The target is an LpdD-like chaperone-like domain-containing protein from Bacillota, or possibly one domain of it: MINLIEKQIVLLDRIVQVSVCRTECGIQVLIAGGDRSHIGAVSIVDEKSNLISHVFEGHKDHVISDRWAVKLYERFLVPVVVSAGIHYDKITPDGIKTVIEEIEKLLEEVMAYE

The starting binder is a 122-residue nanobody, numbered sequentially along its chain: QLQLVESGGGLVQAGGSLRLSCTASGFLGGLGWFRQGPGKEREFVASIQTSDGEPYYADSVKGRFTISRDNAKNTLYLQMNSLKSEDTAVYYCATIFISPWGDELYLIVDYWGKGTRVTVSS

Modelled complex:
């Protein structure tokens, strides 16, 4: 069985989209948005509880992808892969705080699924 | 099951060295050290992420402290050199996630250890 959860929010006047594909034996996540969508980082928690990450040149999205991969693995006890890329051309400290808070809220919503 | 157990604290003379250890199991992600001096707020000292191994240091300890991790032993180390009286504190191991967004460094702390006391005498 494959369950697809899609969430889309307006965050600092730009769309951020989260797609979660849950199967019996794994979870795949895409997080993308802001001024430009790209791939910033990919994080994996495998069946042996190893966290493996790759951060694309010049990007910092691994805190998001690592956090989601780890928390979803802890919640659902299956392997997880997360691809994250959220970029804003000009962002203030308050803007960064808002992004972090809203992405955490989305994580909590996804973790609440049965 | 998550465990965070610090050790290596003690009394040391100013200018001396001390190595703190933290055995951390049952958690994925980053680990870090925080400290709380007498009458002060708990403050960040140093961290290391599992994913990229990138160390981050508070300005007050740069060049004097070195963080390292032995993944085979699930152990985080803090090598503290050139100790000063202002380094006197309870040092806490923590599980963390770090985000450098713009010019800011953002931390999410999940779990705290019990702490180990470091006293630097003059």

The target's site combines a hydrophobic patch at Val45, Leu51, Val70 and Tyr73 with another around Ile91, Ile96 and Ile100. It also offers Val63, the polar His62, and the charged Lys60, Asp66, Arg67 and Lys71. The nanobody engages it through Leu28 in its first binding loop, CDR1, and through its long third loop, CDR3. All structures and binding effects here are computed, not measured.

The first step, I98R/Y111E, reduces predicted binding. Beforehand, these CDR3 residues only graze the target's Val63 and Lys71, respectively. With the new charges the nanobody has no reliable placement, which such light contacts do not explain, and the starting design stays.

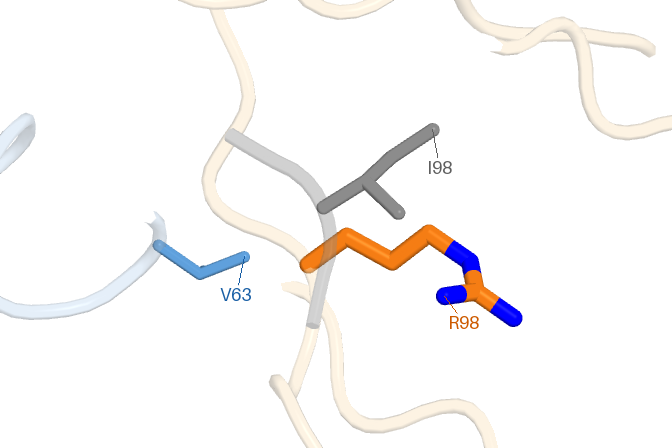
I98R is shown beside the target's Val63, with the old side chain gray, the new one orange and the target blue. Here and below, any dashes link polar atoms that lie close in one sampled model; a bond that most other predictions lack is treated as absent in the text.

If F97K/I108Y goes ahead, the best design so far is expected to remain much the better binder. In CDR3, Phe97 rests on the target's Asp66, Arg67 and Val70, and Ile108 on Arg67. The variant has no dependable pose. Lysine may be repelled by that arginine, or tyrosine may crowd it.

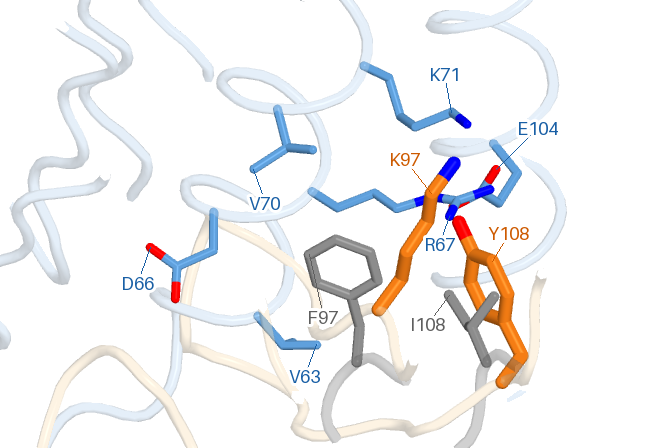
F97K/I108Y is laid onto the earlier pose, with the target's Val63, Asp66, Arg67, Val70, Lys71 and Glu104.

For G29A/S51I/S99G, modelled binding is lower, and the edits are dropped. The binder's Gly29 brushes the target's Leu51 and Val70, its CDR2 residue Ser51 skims Ser53, His62 and Asp66, and its Ser99 lies against Val63. Added bulk or a looser CDR3 could be responsible, but the variant's position is too uncertain to tell.

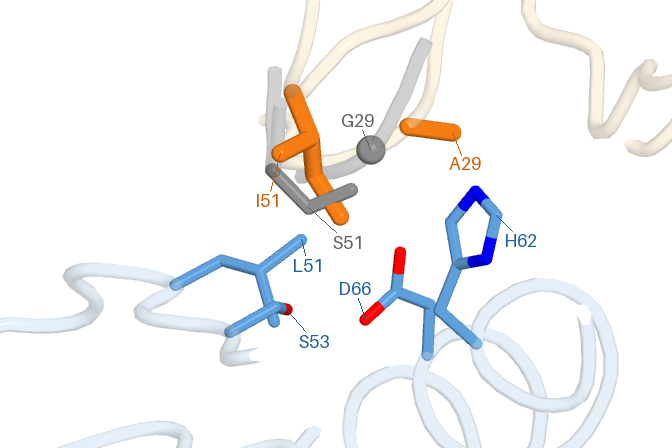
S51I and G29A appear with the target's Leu51, Ser53, His62 and Asp66.

What L28Q/D52E does is sharply reduce predicted binding, leaving no settled pose. The binder's Leu28 nestles among the target's Val45, Ser49, Val70 and Tyr73, while its Asp52 hardly reaches His62. Putting an amide on that largely nonpolar patch is a plausible cost, although neither edit is tested alone.

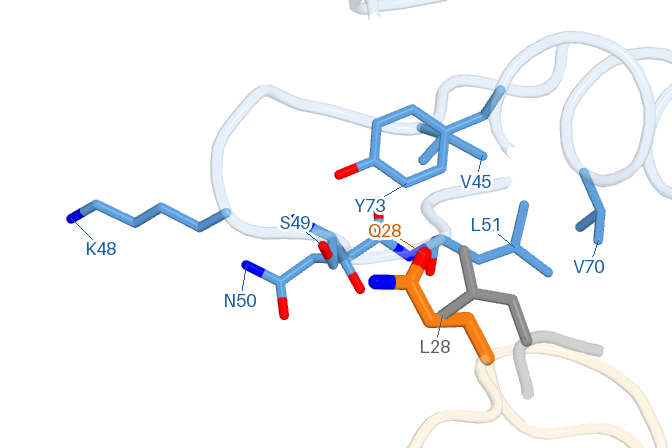
L28Q is overlaid on the earlier pose, near target residues including Val45, Ser49, Val70 and Tyr73.

With S51I/L107Y, the best design so far is predicted to be outperformed, and both edits carry forward. The binder's Ile51 gives up serine's faint contacts, while Tyr107 just reaches the target's Val63, where leucine had no lasting contact. The binder's Ser99 also comes to lie against the target's Lys60, so the benefit may be an indirect adjustment of CDR3.

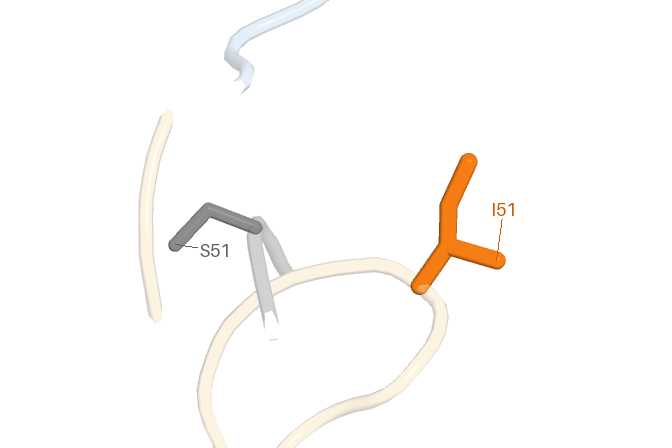
S51I is shown with the old binder laid onto the new pose and no target residue near enough to draw.

For F97Y/G102R, computed binding is far lower. Tyrosine adds a hydroxyl to the ring that meets the target's Asp66, Arg67 and Val70, and arginine replaces a CDR3 glycine with no stable contact. No trustworthy pose emerges. The hydroxyl may fit poorly, or the loop may not accept a large cation.

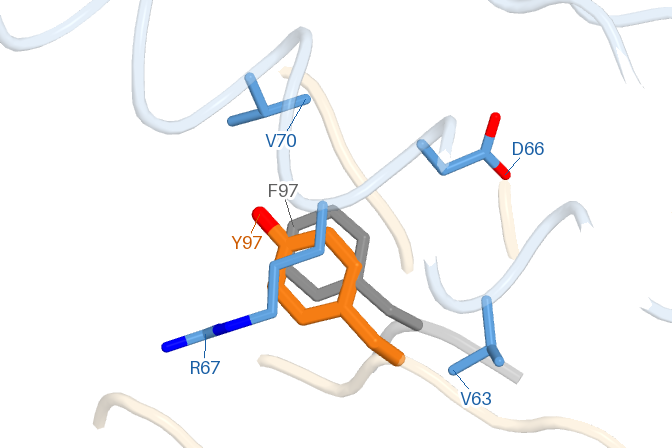
F97Y appears with the target's Val63, Asp66, Arg67 and Val70.

The effect of Y106M/I108Q is a steep fall in predicted binding. In the best design so far, Tyr106 covers the target's Ile96 and Ile100, and Ile108 meets its Val63, Arg67 and Ile100. The variant cannot be placed reliably, perhaps because losing a ring and adding an amide erodes the hydrophobic face of CDR3.

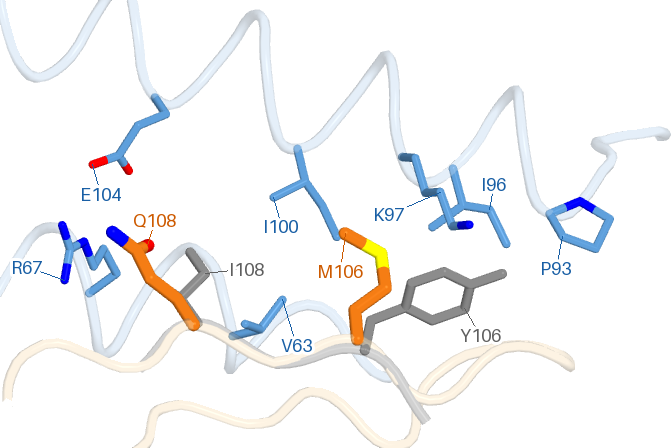
Y106M/I108Q is laid onto the earlier pose, among target residues including Val63, Arg67, Ile96 and Ile100.

If T50S/I108P is made, the best design so far keeps a wide lead in modelled binding. The binder's Thr50 only skims the target's Leu51, whereas proline at 108 removes both a well-packed isoleucine and a backbone NH. The new pose is unresolved. Every replacement of the binder's Ile108 has accompanied a large loss, though always alongside another edit.

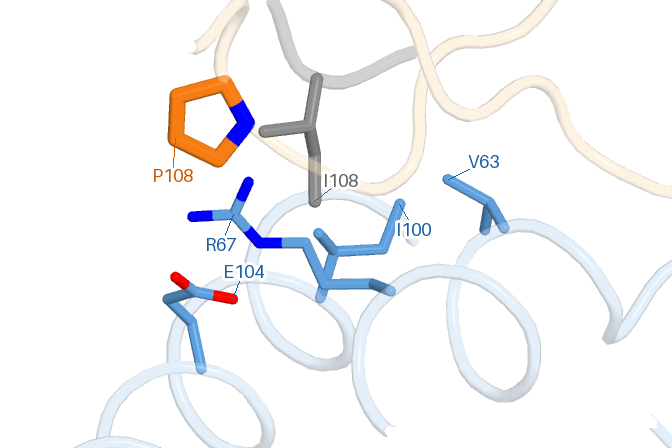
I108P is superposed on the earlier pose, with the target's Val63, Arg67, Ile100 and Glu104.

For L28T/P100E, predicted binding is about steady, and the edits are not kept. The binder's Thr28 retains the target's Val45 and Val70, loses Tyr73 and hydrogen-bonds to the backbone of Ser49. The binder's Glu100 touches the target's Lys60 more lightly than proline does, and its Ile108 leaves Ile100. The new bond may offset the lost packing.

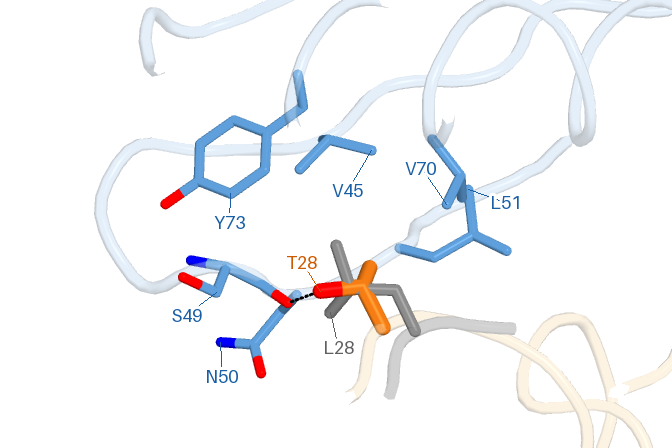
L28T appears with the target's Val45, Ser49, Asn50, Leu51, Val70 and Tyr73.

What S99G/P100E/G102E does is boost predicted binding, and all three edits are adopted. The binder's Ser99 bonds to the backbone of the target's Lys60 and presses on Lys60, His62 and Val63, while glycine merely grazes the latter two. The new glutamates at 100 and 102 brush the target's Lys60 and Ile91, respectively, and the binder's Leu28 loses Val45. These contacts do not explain the gain, though loop freedom or negative charge near Lys60 might. With S51I and S99G both accepted, G29A becomes the suspect in the third step, albeit in a different background.

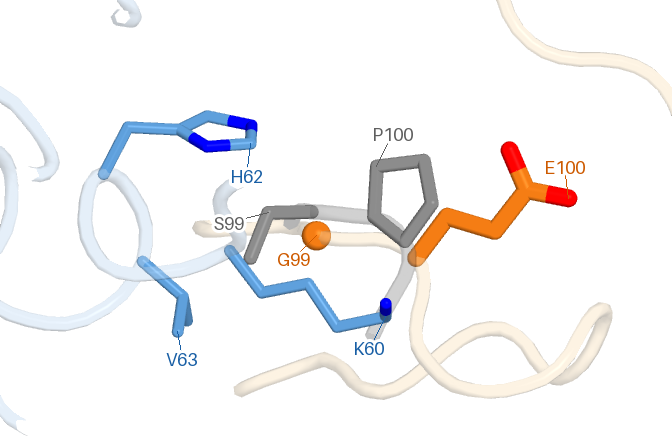
S99G and P100E are shown with the target's Lys60, His62 and Val63.

If T50V/W101D/D110A goes ahead, the best design so far is predicted to remain by far the stronger binder. Its Thr50 is marginal, but its Trp101 spreads over the target's Lys60, Ile91, Ile96 and Ile100, and its Asp110 forms salt bridges with Arg67 and Lys71. The variant finds no convincing pose, plausibly because it offers a carboxylate to a hydrophobic patch while removing one from a basic patch.

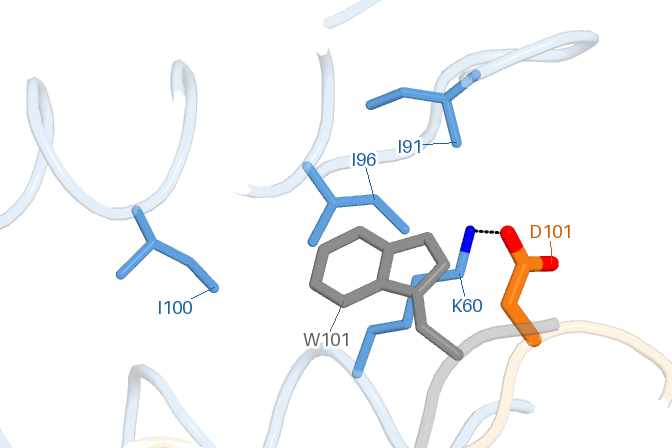
W101D appears with the target's Lys60, Ile91, Ile96 and Ile100.

For L28N/T50Y, computed binding is lower. The binder's Asn28 trades leucine's packing on the target's Ser49, Val70 and Tyr73 for a hydrogen bond to Ser49. Its Tyr50 meets the target's Leu51 more fully than threonine does, but apparently without making up for the nonpolar contact lost.

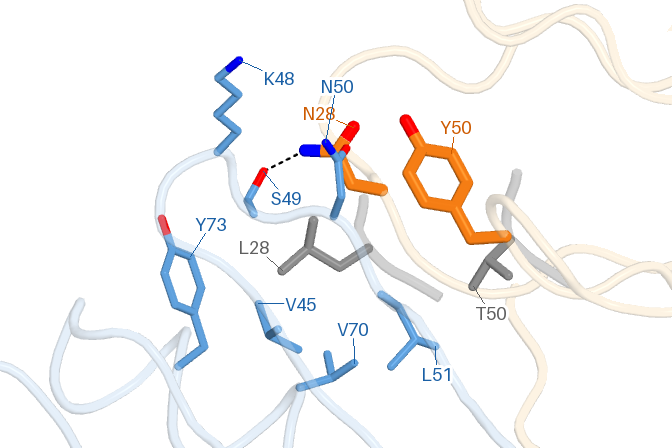
L28N/T50Y is shown among target residues including Ser49, Leu51, Val70 and Tyr73.

Q49R/E104T raises predicted binding and yields the new best design so far. In CDR2, Gln49 scarcely reaches the target's Asp66, whereas the longer arginine lies against His62 and hydrogen-bonds to it. In CDR3, Thr104 settles on the target's Ile96, where glutamate had no steady partner, so either edit could help. Elsewhere, the binder's Leu28 exchanges the target's Tyr73 for Val45, its Ile108 gains the target's Glu104, and its Ile98 loses a backbone hydrogen bond to His62.

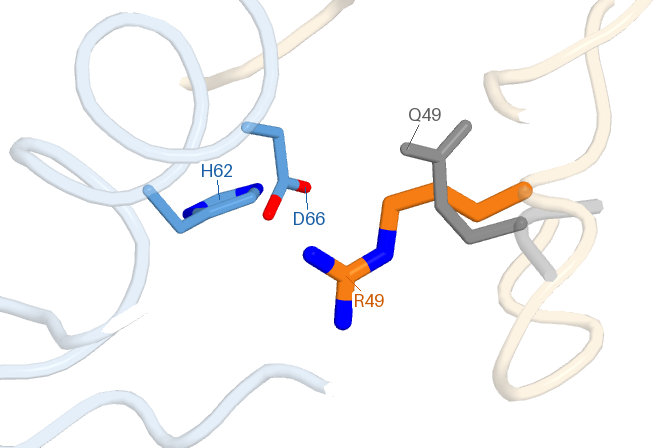
Q49R appears with the target's His62 and Asp66.

Against E54R/I98W/E100S, the best design so far holds its lead in modelled binding. Binder position 54 still lacks a stable contact, 98 still grazes the target's His62 and Val63, and 100 still brushes Lys60. The binder's Arg49 loses its hydrogen bond to His62 and the net charge turns more positive, but neither is a demonstrated cause.

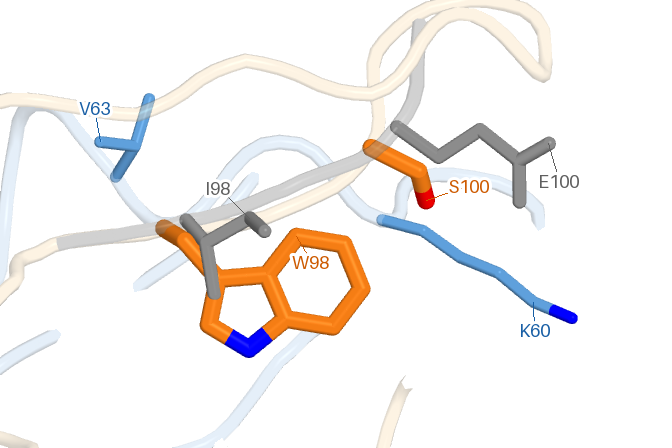
I98W and E100S are shown with the target's Lys60 and Val63.

For L28I/P55T, predicted binding is higher, and both edits are kept. Leucine at 28 covers the target's Val45, Ser49 and Val70, while isoleucine takes the more hydrophobic set of Leu51, Val70 and Tyr73, which may suit it better. Binder position 55 has no persistent contact either way. The binder's Ile98 regains its backbone bond to the target's His62, and its Arg49 shifts its hydrogen bond from His62 to Ser53, suggesting that either partner can serve.

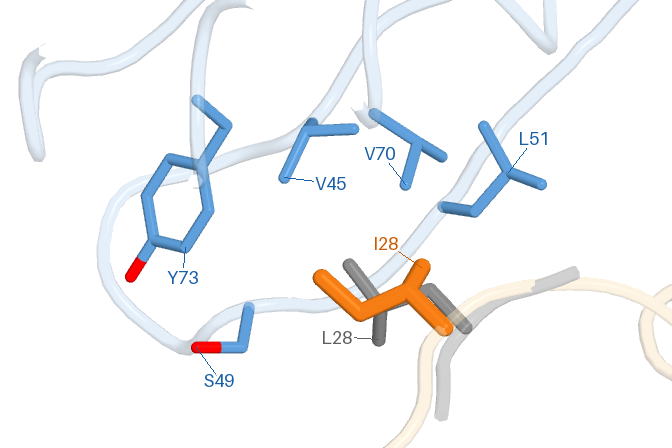
L28I appears with the target's Val45, Ser49, Leu51, Val70 and Tyr73.

What I28V/W101Y does is reduce predicted binding, so it is set aside. The binder's Val28 keeps the target's Leu51 but loses Val70 and Tyr73. Its Tyr101 keeps the target's Lys60, Ile91 and Ile96 but loses Tyr88 and Val99. Both edits preserve the general chemistry, yet the smaller side chains seem to underfill their patches.

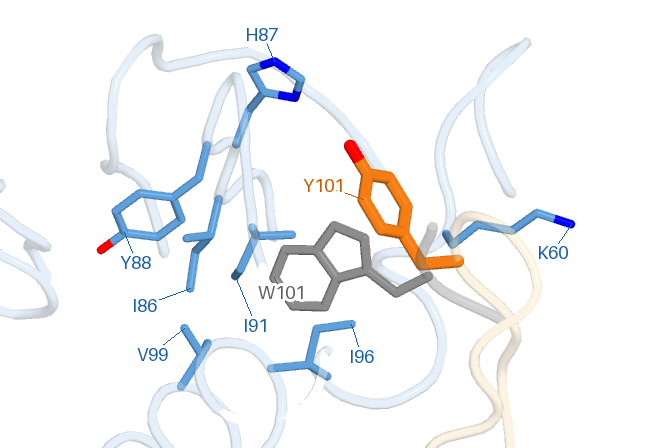
W101Y is shown among target residues including Lys60, Tyr88, Ile91, Ile96 and Val99.

The best design overall carries L28I/Q49R/S51I/P55T/S99G/P100E/G102E/E104T/L107Y. It is predicted to bind far better than the start, with moderate confidence in the modelled interface.

Its sequence is: QLQLVESGGGLVQAGGSLRLSCTASGFIGGLGWFRQGPGKEREFVASIRTIDGETYYADSVKGRFTISRDNAKNTLYLQMNSLKSEDTAVYYCATIFIGEWEDTLYYIVDYWGKGTRVTVSS

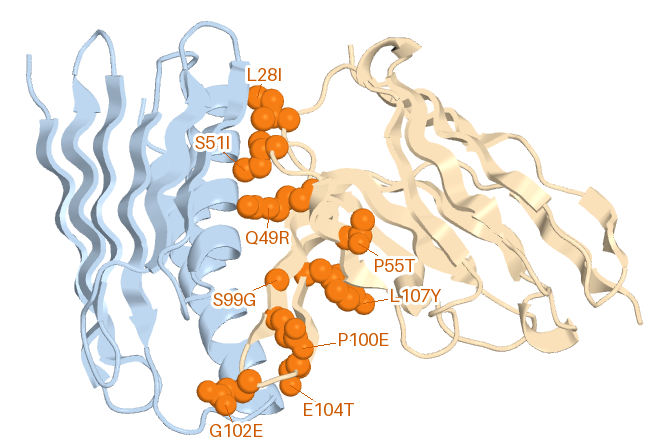
The final complex shows the target in pale blue and the binder in pale orange, with side chains that differ from the start as orange spheres.

The predictions favor a binder that covers both hydrophobic patches with ample side chains. On one side, the binder's Ile28 meets the target's Leu51, Val70 and Tyr73, and its Phe97 lies over Asp66, Arg67 and Val70. On the other, its Trp101 spans the target's Lys60, Tyr88, Ile91, Ile96 and Val99. The binder's Thr104 and Tyr106 add to the cover of Ile96, and its Ile108 reaches from Arg67 to Ile100.

The favored polar partners are an acid at binder position 110 for the target's Arg67 and Lys71, and an arginine at 49, which in the final model bonds to the target's Ser53, rests on His62 and forms a salt bridge with Asp66. Glycine at binder position 99 and glutamates at 100 and 102 are favored as a group, for reasons the contacts leave open.

The predictions disfavor variants with an amide or valine at binder position 28, a smaller or charged residue at 101, or replacements of Phe97, Tyr106, Ile108 or Asp110. Because every step combines edits, each of these single-position preferences remains an inference.